Designing a minibinder against M-AAA protease-interacting protein 1

The target is mitochondrial M-AAA protease-interacting protein 1 from Ditrysia, possibly a single domain of it: MTKIDFSVLRSVWDPSFTEKDFKFGTKQAISRVTQVISDGKYEQLNGLLTKPARLSLLRELERNWNNRHRALLALKHEDIQISSPRKVYFIRIADKKFCDVDMSFLALKWVPINAVDSLIFTEILARFHREYTPHCIPEWTIAYFKITRFEVLRR

The starting design is a helical minibinder of 91 residues: SNDESKRYLKEANKLLYRAYRVVQPELQEPVEEIARRVRGMNPKELREAVSKLLDIIEKVKKSDMSDEKKVEAFRLLASIIVLLQRVLDRS

Backbone model:
Amino acid sequence: MTKIDFSVLRSVWDPSFTEKDFKFGTKQAISRVTQVISDGKYEQLNGLLTKPARLSLLRELERNWNNRHRALLALKHEDIQISSPRKVYFIRIADKKFCDVDMSFLALKWVPINAVDSLIFTEILARFHREYTPHCIPEWTIAYFKITRFEVLRR
Amino acid sequence: SNDESKRYLKEANKLLYRAYRVVQPELQEPVEEIARRVRGMNPKELREAVSKLLDIIEKVKKSDMSDEKKVEAFRLLASIIVLLQRVLDRS
């Protein structure tokens, strides 16, 4: 499963890789993206997501998310209760090689809305993409980002 | 209306038994207790059940369950809470 694939990544491609550091970094990335959305500072998505993923996200926000709901999307690191690798892909195209990791993030937070505490459930699916071709900069970029669940529950 | 609330509670009952099979043993009894009663709960009891389910979610987060089982349990419990809250909103 993903444990075996991460072991292969570490053994064959990237001796410095650990699942712990990877999961921590992906939680920070999700927190950052959701904070940027909440603040409306969309230019700060550049460099966090690939261009196709950024454009897809912006289109989704424009079509389906009003400003009030966008403001509720911000997630701190501690709001993300569960981060789970779903699938690992090893991709070779000509002389380049890439690793993609699909991640699920499940978050809970309490937020006052009109002076009443509300519980917000958020689920995000994201794909993290890194080029492992020799001499490439070692960075993970979000190649897919989707808010698959957003529920606001009054107390 | 009343038929929709019954449908929501029937679905919540189904999801509660699925959650029972996923959670670690220490959490099974609280989940099953709610499952046995949910279809007959009044609004006060439904609010108490939501509170208990939130406690169960916190225990799942802190548990030794695998990440895969935590995700499955979390999704089920959140779906159950949504269904119960829909019934409460209609009452």
């Amino acid at each position: 499963m993903t444990k075996i694939d991460f072991s292969v990544l570490r053994s064959v491609w990237d001796p410095s890789f650990t699942e712990k550091d990877f999961k921590f970094g992906t939680k920070q990335a999700i927190s950052r993206v959701t904070q940027v959305i909440s603040d409306g500072k969309y230019e700060q998505l550049n460099g966090l997501l690939t261009k196709p993923a950024r454009l897809s996200l912006l289109r989704e926000l424009e079509r389906n998310w009003n400003n009030r709901h966008r403001a509720l999307l911000a997630l701190k690191h501690e709001d993300i209760q569960i981060s789970s690798p779903r699938k690992v892909y090893f991709i070779r195209i000509a002389d380049k090689k890439f690793c993609d990791v699909d991640m699920s993030f499940l978050a809970l937070k309490w937020v006052p809305i009109n002076a009443v505490d509300s519980l917000i459930f958020t689920e995000i699916l994201a794909r993290f993409h890194r080029e492992y071709t020799p001499h490439c900069i070692p960075e993970w970029t979000i190649a897919y980002f989707k808010i698959t669940r957003f529920e606001v529950l009054r107390r | 209306s009343n038929d929709e609330s019954k449908r929501y509670l029937k679905e919540a009952n189904k999801l509660l038994y699925r959650a029972y099979r996923v959670v670690q043993p220490e959490l099974q009894e609280p989940v099953e207790e709610i499952a046995r009663r949910v279809r007959g709960m009044n609004p006060k009891e439904l609010r108490e059940a939501v509170s208990k389910l939130l406690d169960i979610i916190e225990k799942v987060k802190k548990s030794d369950m695998s990440d895969e089982k935590k995700v499955e349990a979390f999704r089920l419990l959140a779906s159950i809470i949504v269904l119960l809250q829909r019934v409460l909103d209609r009452s």

The site lies mainly on the target's strands, where nonpolar I82, L106, L108, W110, L119, F121 and L153 mix with polar Q81, E123, R149 and E151. The binder meets it with helix 3, through L54 and K61, and helix 4, from D67 to Q85. All structures and binding effects described here come from computation, not measurement. Each round modifies the current lead, initially the starting design.

Round 1 makes the substitutions E68L and Q85G in helix 4, and computed binding goes down sharply. Binder E68 has no stable partner, while Q85 rests against target L153. The variant cannot be placed reliably on the target. Glycine may remove packing and weaken the helix, but its effect is not isolated.

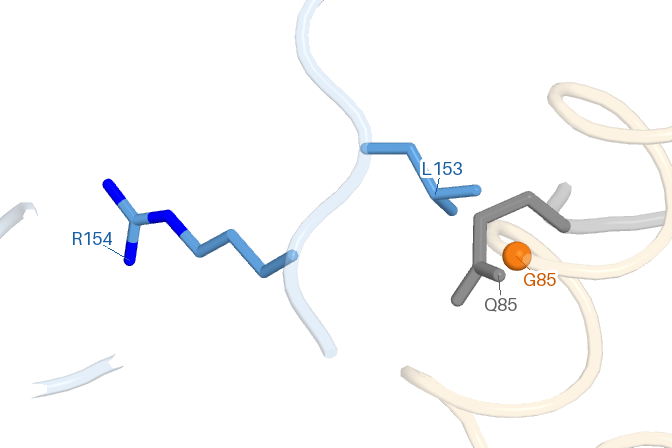
Q85G near target L153 and R154, with the old side chain gray, the new one orange and target residues blue. The close-ups each come from a single predicted structure, whose polar contacts are dashed; the description keeps to bonds found in a majority of the models.

Round 2 combines D67E, S79Q and I81Y, and scores far below the current lead. The original helix 4 residues make, respectively, a salt bridge to target K23, a hydrogen bond to R149 and a contact with F121. All three replacements are larger, so crowding is plausible, though there is no trustworthy complex to inspect.

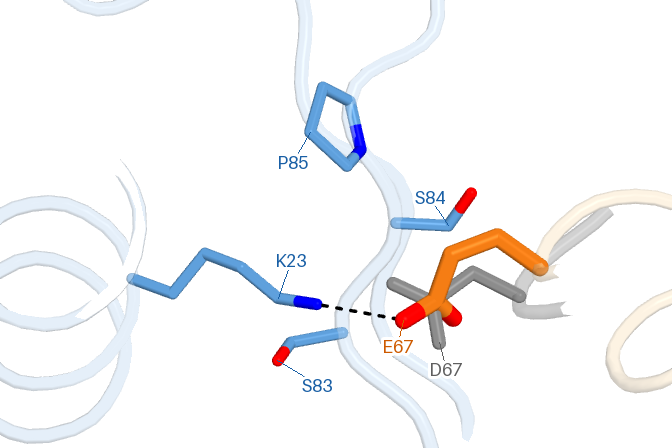
D67E beside target K23, S83, S84 and P85.

With L54R, D67Y and V82Q in round 3, predicted affinity decreases greatly. Binder L54 normally lies against target W110 and L119, and binder V82 against target E151 and L153. No dependable pose emerges. Polar replacements may suit these contacts poorly, and tyrosine cannot keep the salt bridge to target K23.

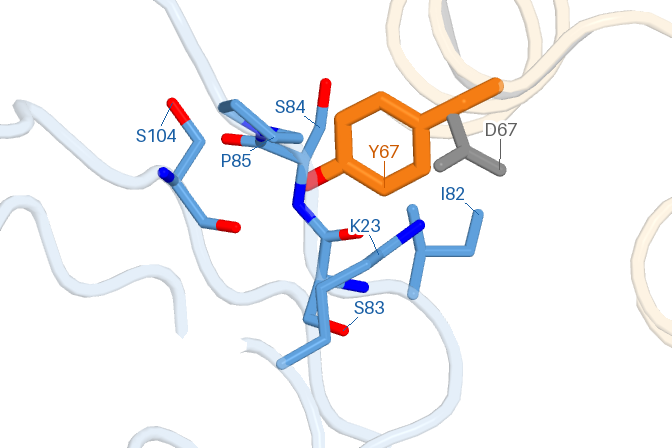
D67Y overlaid on the earlier pose, near target K23, I82 and S84.

Round 4 introduces R75Y and Q85K, and computed binding goes up substantially. Binder R75 pairs with target E123 but also sits near the positive R86, whereas Y75 packs against target R149. Binder K85 only grazes target R154, and binder S51 and L54 gain contacts with target R155. Relief of charge repulsion may contribute. This design becomes the current lead.

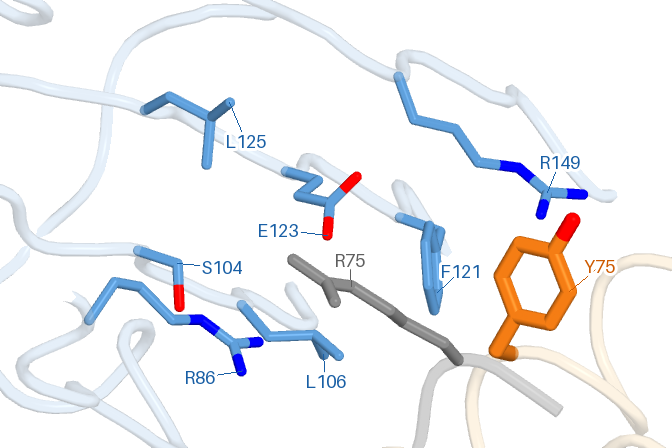
R75Y among target R86, L106, F121, E123 and R149.

Round 5 makes the reversion K85Q, which is predicted to be very harmful. Lysine therefore matters in this setting. The local contacts do not explain why, since glutamine touches target L153 and R154 and hydrogen bonds to the R154 backbone. Farther away, binder S51 and L54 lose their hold on target R155.

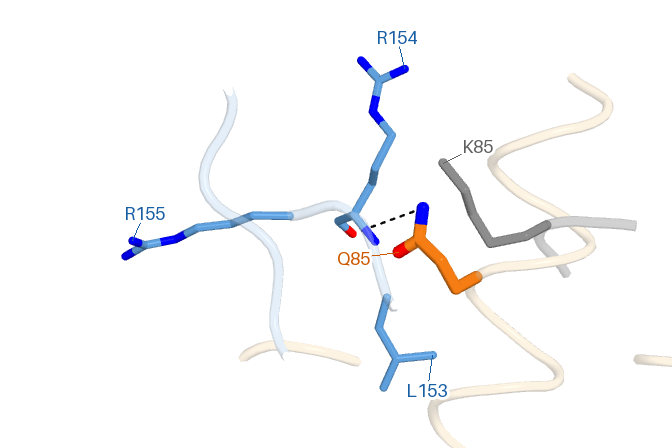
K85Q beside target L153, R154 and R155.

In round 6, K61Q with K85D scores far below the current lead. Binder K61, which lies against target Q81, loses its charge, position 85 turns negative, and the binder's placement becomes uncertain. Either substitution could be responsible.

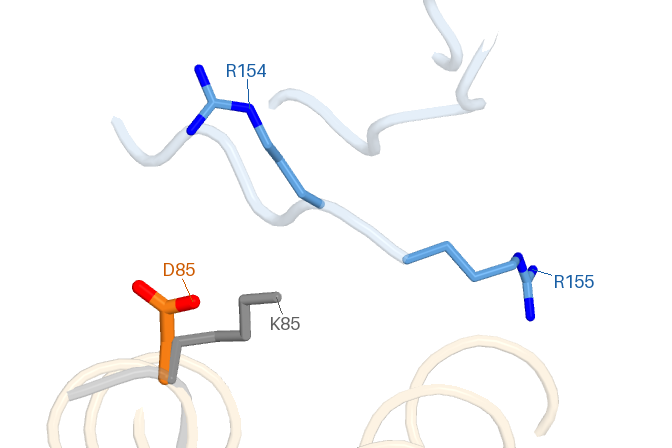
K85D overlaid on the earlier pose, near target R154 and R155.

Round 7 tests K85E alone, and predicted affinity decreases steeply. An acid might seem a natural partner for target R154 and R155, yet no convincing complex forms. Simple charge matching does not account for this result, and the current lead keeps K85.

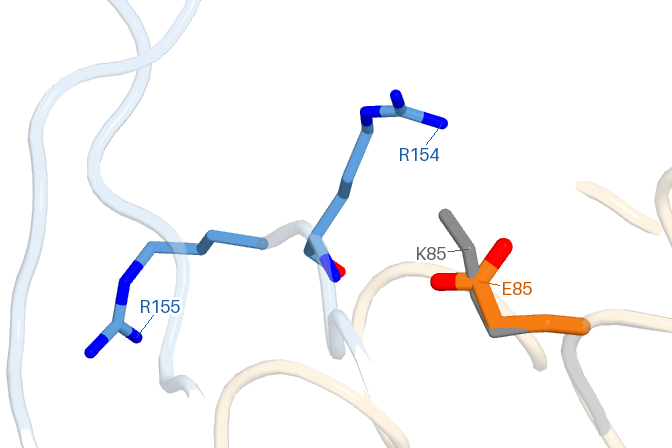
K85E superimposed on the earlier pose, beside target R154 and R155.

Y75Q, in round 8, is predicted to be helpful. Where tyrosine leans on target R149, glutamine hydrogen bonds to target E123 and, through its backbone, to R149. A neutral amide may satisfy E123 without bringing a positive charge near target R86. Binder I57 also reaches target F121. The helix 3 contacts with target R155 disappear, so they seem dispensable here. Q75 joins K85 in the current lead.

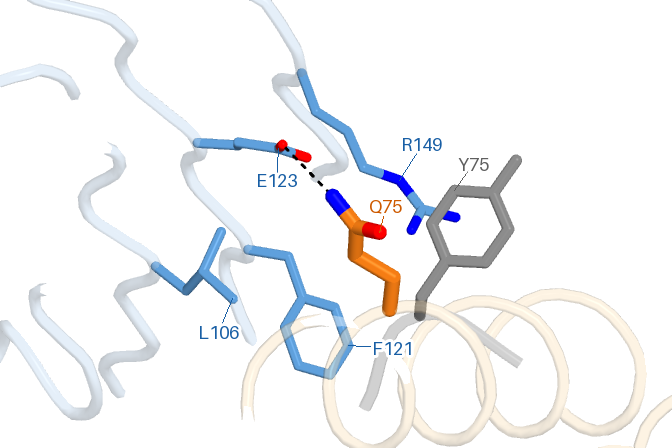
Y75Q among target L106, F121, E123 and R149.

Round 9 makes V50I in helix 3, and computed binding is essentially unchanged. Neither side chain touches the target consistently, which probably explains why the extra methyl group matters little. The current lead retains V50.

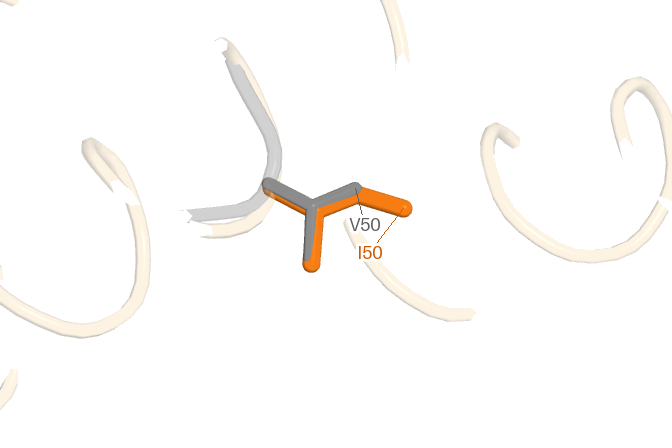
V50I, with no target residue close enough to draw.

Round 10 pairs K61Q with K85E, and computed binding goes down a long way. In the current lead, K61 hydrogen bonds to target Q81, while K85 now lies along target L153 and bonds to the backbone of R154 and R155. The variant has no reliable pose. Glutamate cannot donate hydrogen bonds to backbone carbonyls as lysine can, which may be part of the cost.

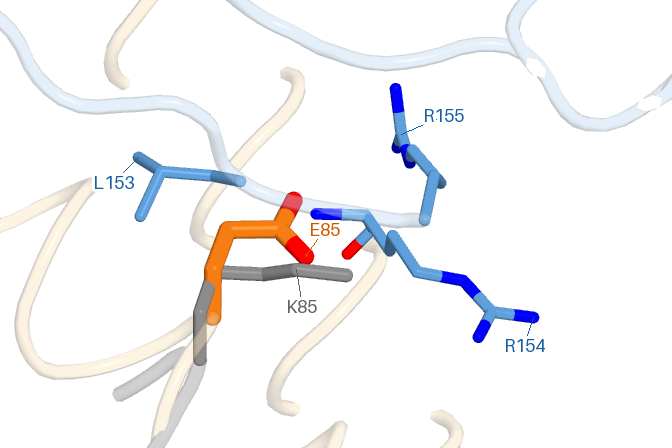
K85E near target L153, R154 and R155.

In round 11, E4I is predicted to be harmless but brings no gain. This helix 1 position makes no lasting target contact with either side chain, and the substitution is not kept.

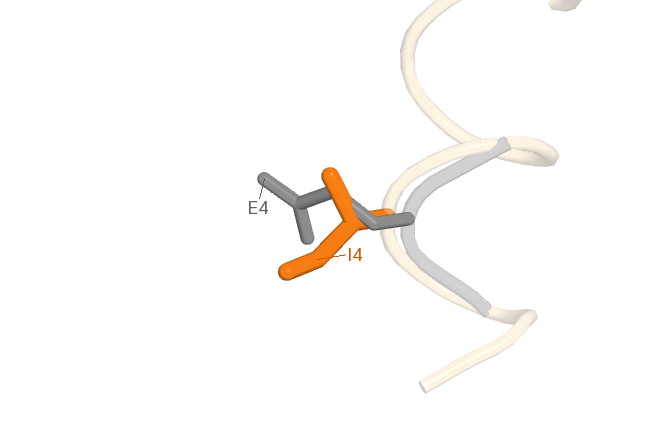
E4I, with no target residue near enough to show.

Round 12 brings D67I and A78W, and predicted affinity decreases markedly. Isoleucine cannot replace the salt bridge from binder D67 to target K23, and tryptophan adds a large ring where binder A78 sits against target F121. Lost charge pairing and crowding are both possible, but the modelled complex is too uncertain to distinguish them.

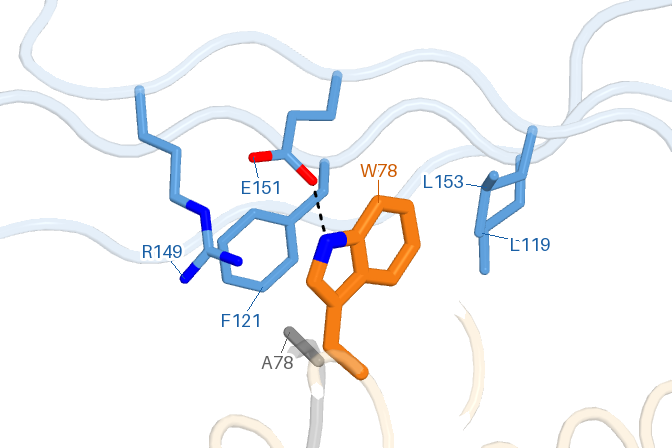
A78W among target L119, F121, R149, E151 and L153.

The round 13 variant, with E58T, Q75Y and A78Y, scores far below the current lead. Binder T58, Y75 and Y78 hydrogen bond to target W110, E123 and R149, respectively. However, the binder shifts, its I57 leaves target F121, and its K61 loses the hydrogen bond to target Q81. Bulk at position 78 may force this movement, at a cost the new contacts do not repay.

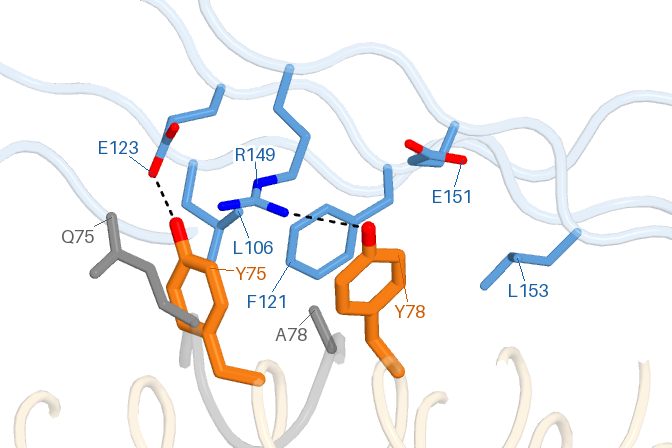
Q75Y and A78Y with target L106, F121, E123, R149, E151 and L153.

Round 14 combines K61H, A78L and K85E, which together are predicted to be very harmful. Binder H61 preserves the contacts with target Q81, and binder L78 spreads across target F121, R149, E151 and L153. Binder E85 lacks lysine's backbone bonds and merely brushes target L153, and the pose moves again. The result fits both crowding at 78 and the penalty for an acid at 85.

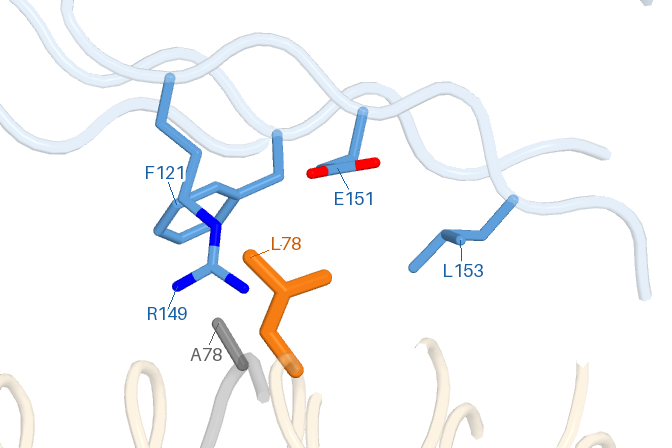
A78L facing target F121, R149, E151 and L153.

Round 15 combines L54H, E58L and K85Q, and predicted affinity increases. In a shifted pose, binder position 54 leaves target L119 for L153, R154 and R155, with histidine hydrogen bonding to the R154 backbone. Binder L58 covers target W110, a suitable nonpolar partner, whereas E58 only skims target Q81. Binder Q85 bonds to the target R154 backbone, and binder S51 and D55 engage target R155. Since K85Q alone is unfavorable in round 5, the helix 3 substitutions probably offset its cost or change what position 85 needs. All three are kept.

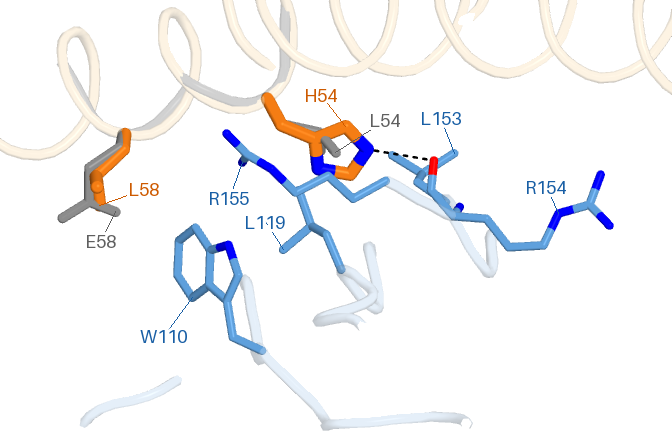
L54H and E58L, with the old binder laid onto the new pose, near target W110, L119, L153, R154 and R155.

The round 15 design is the best overall. It differs from the start by L54H, E58L and R75Q, scores far above it, and has a confidently predicted interface. Its sequence is: SNDESKRYLKEANKLLYRAYRVVQPELQEPVEEIARRVRGMNPKELREAVSKLHDIILKVKKSDMSDEKKVEAFQLLASIIVLLQRVLDRS

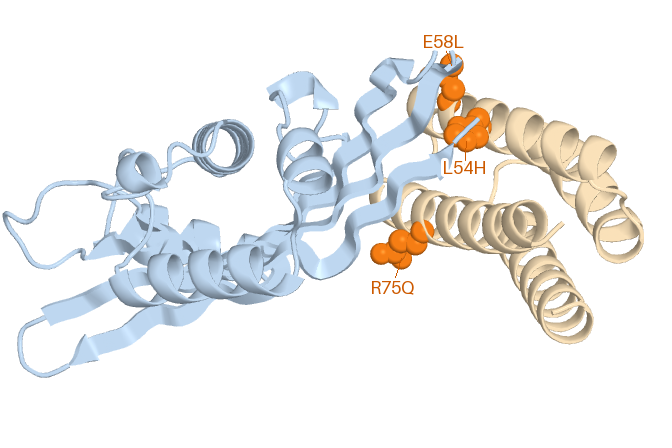
The final complex, with the target pale blue, the binder pale orange and side chains that differ from the start as orange spheres.

The predictions favor a nonpolar center with polar partners around it. On helix 4, V71 and F74 cover target I82 and L106, a small A78 fits against target F121, and I81 meets target L153, though none is tested alone. Binder position 75 does better with glutamine, bonded to target E123, than with tyrosine, and binder S79 bonds to target R149. On helix 3, the favored combination puts leucine at 58 against target W110, with S51, H54 and D55 offering polar partners to the target's R154 and R155 segment. Binder position 85 suits a hydrogen bond donor: lysine, or glutamine when H54 and L58 accompany it. The predictions argue against an acid at 85 and, less certainly because other substitutions always come with them, against large side chains at 78.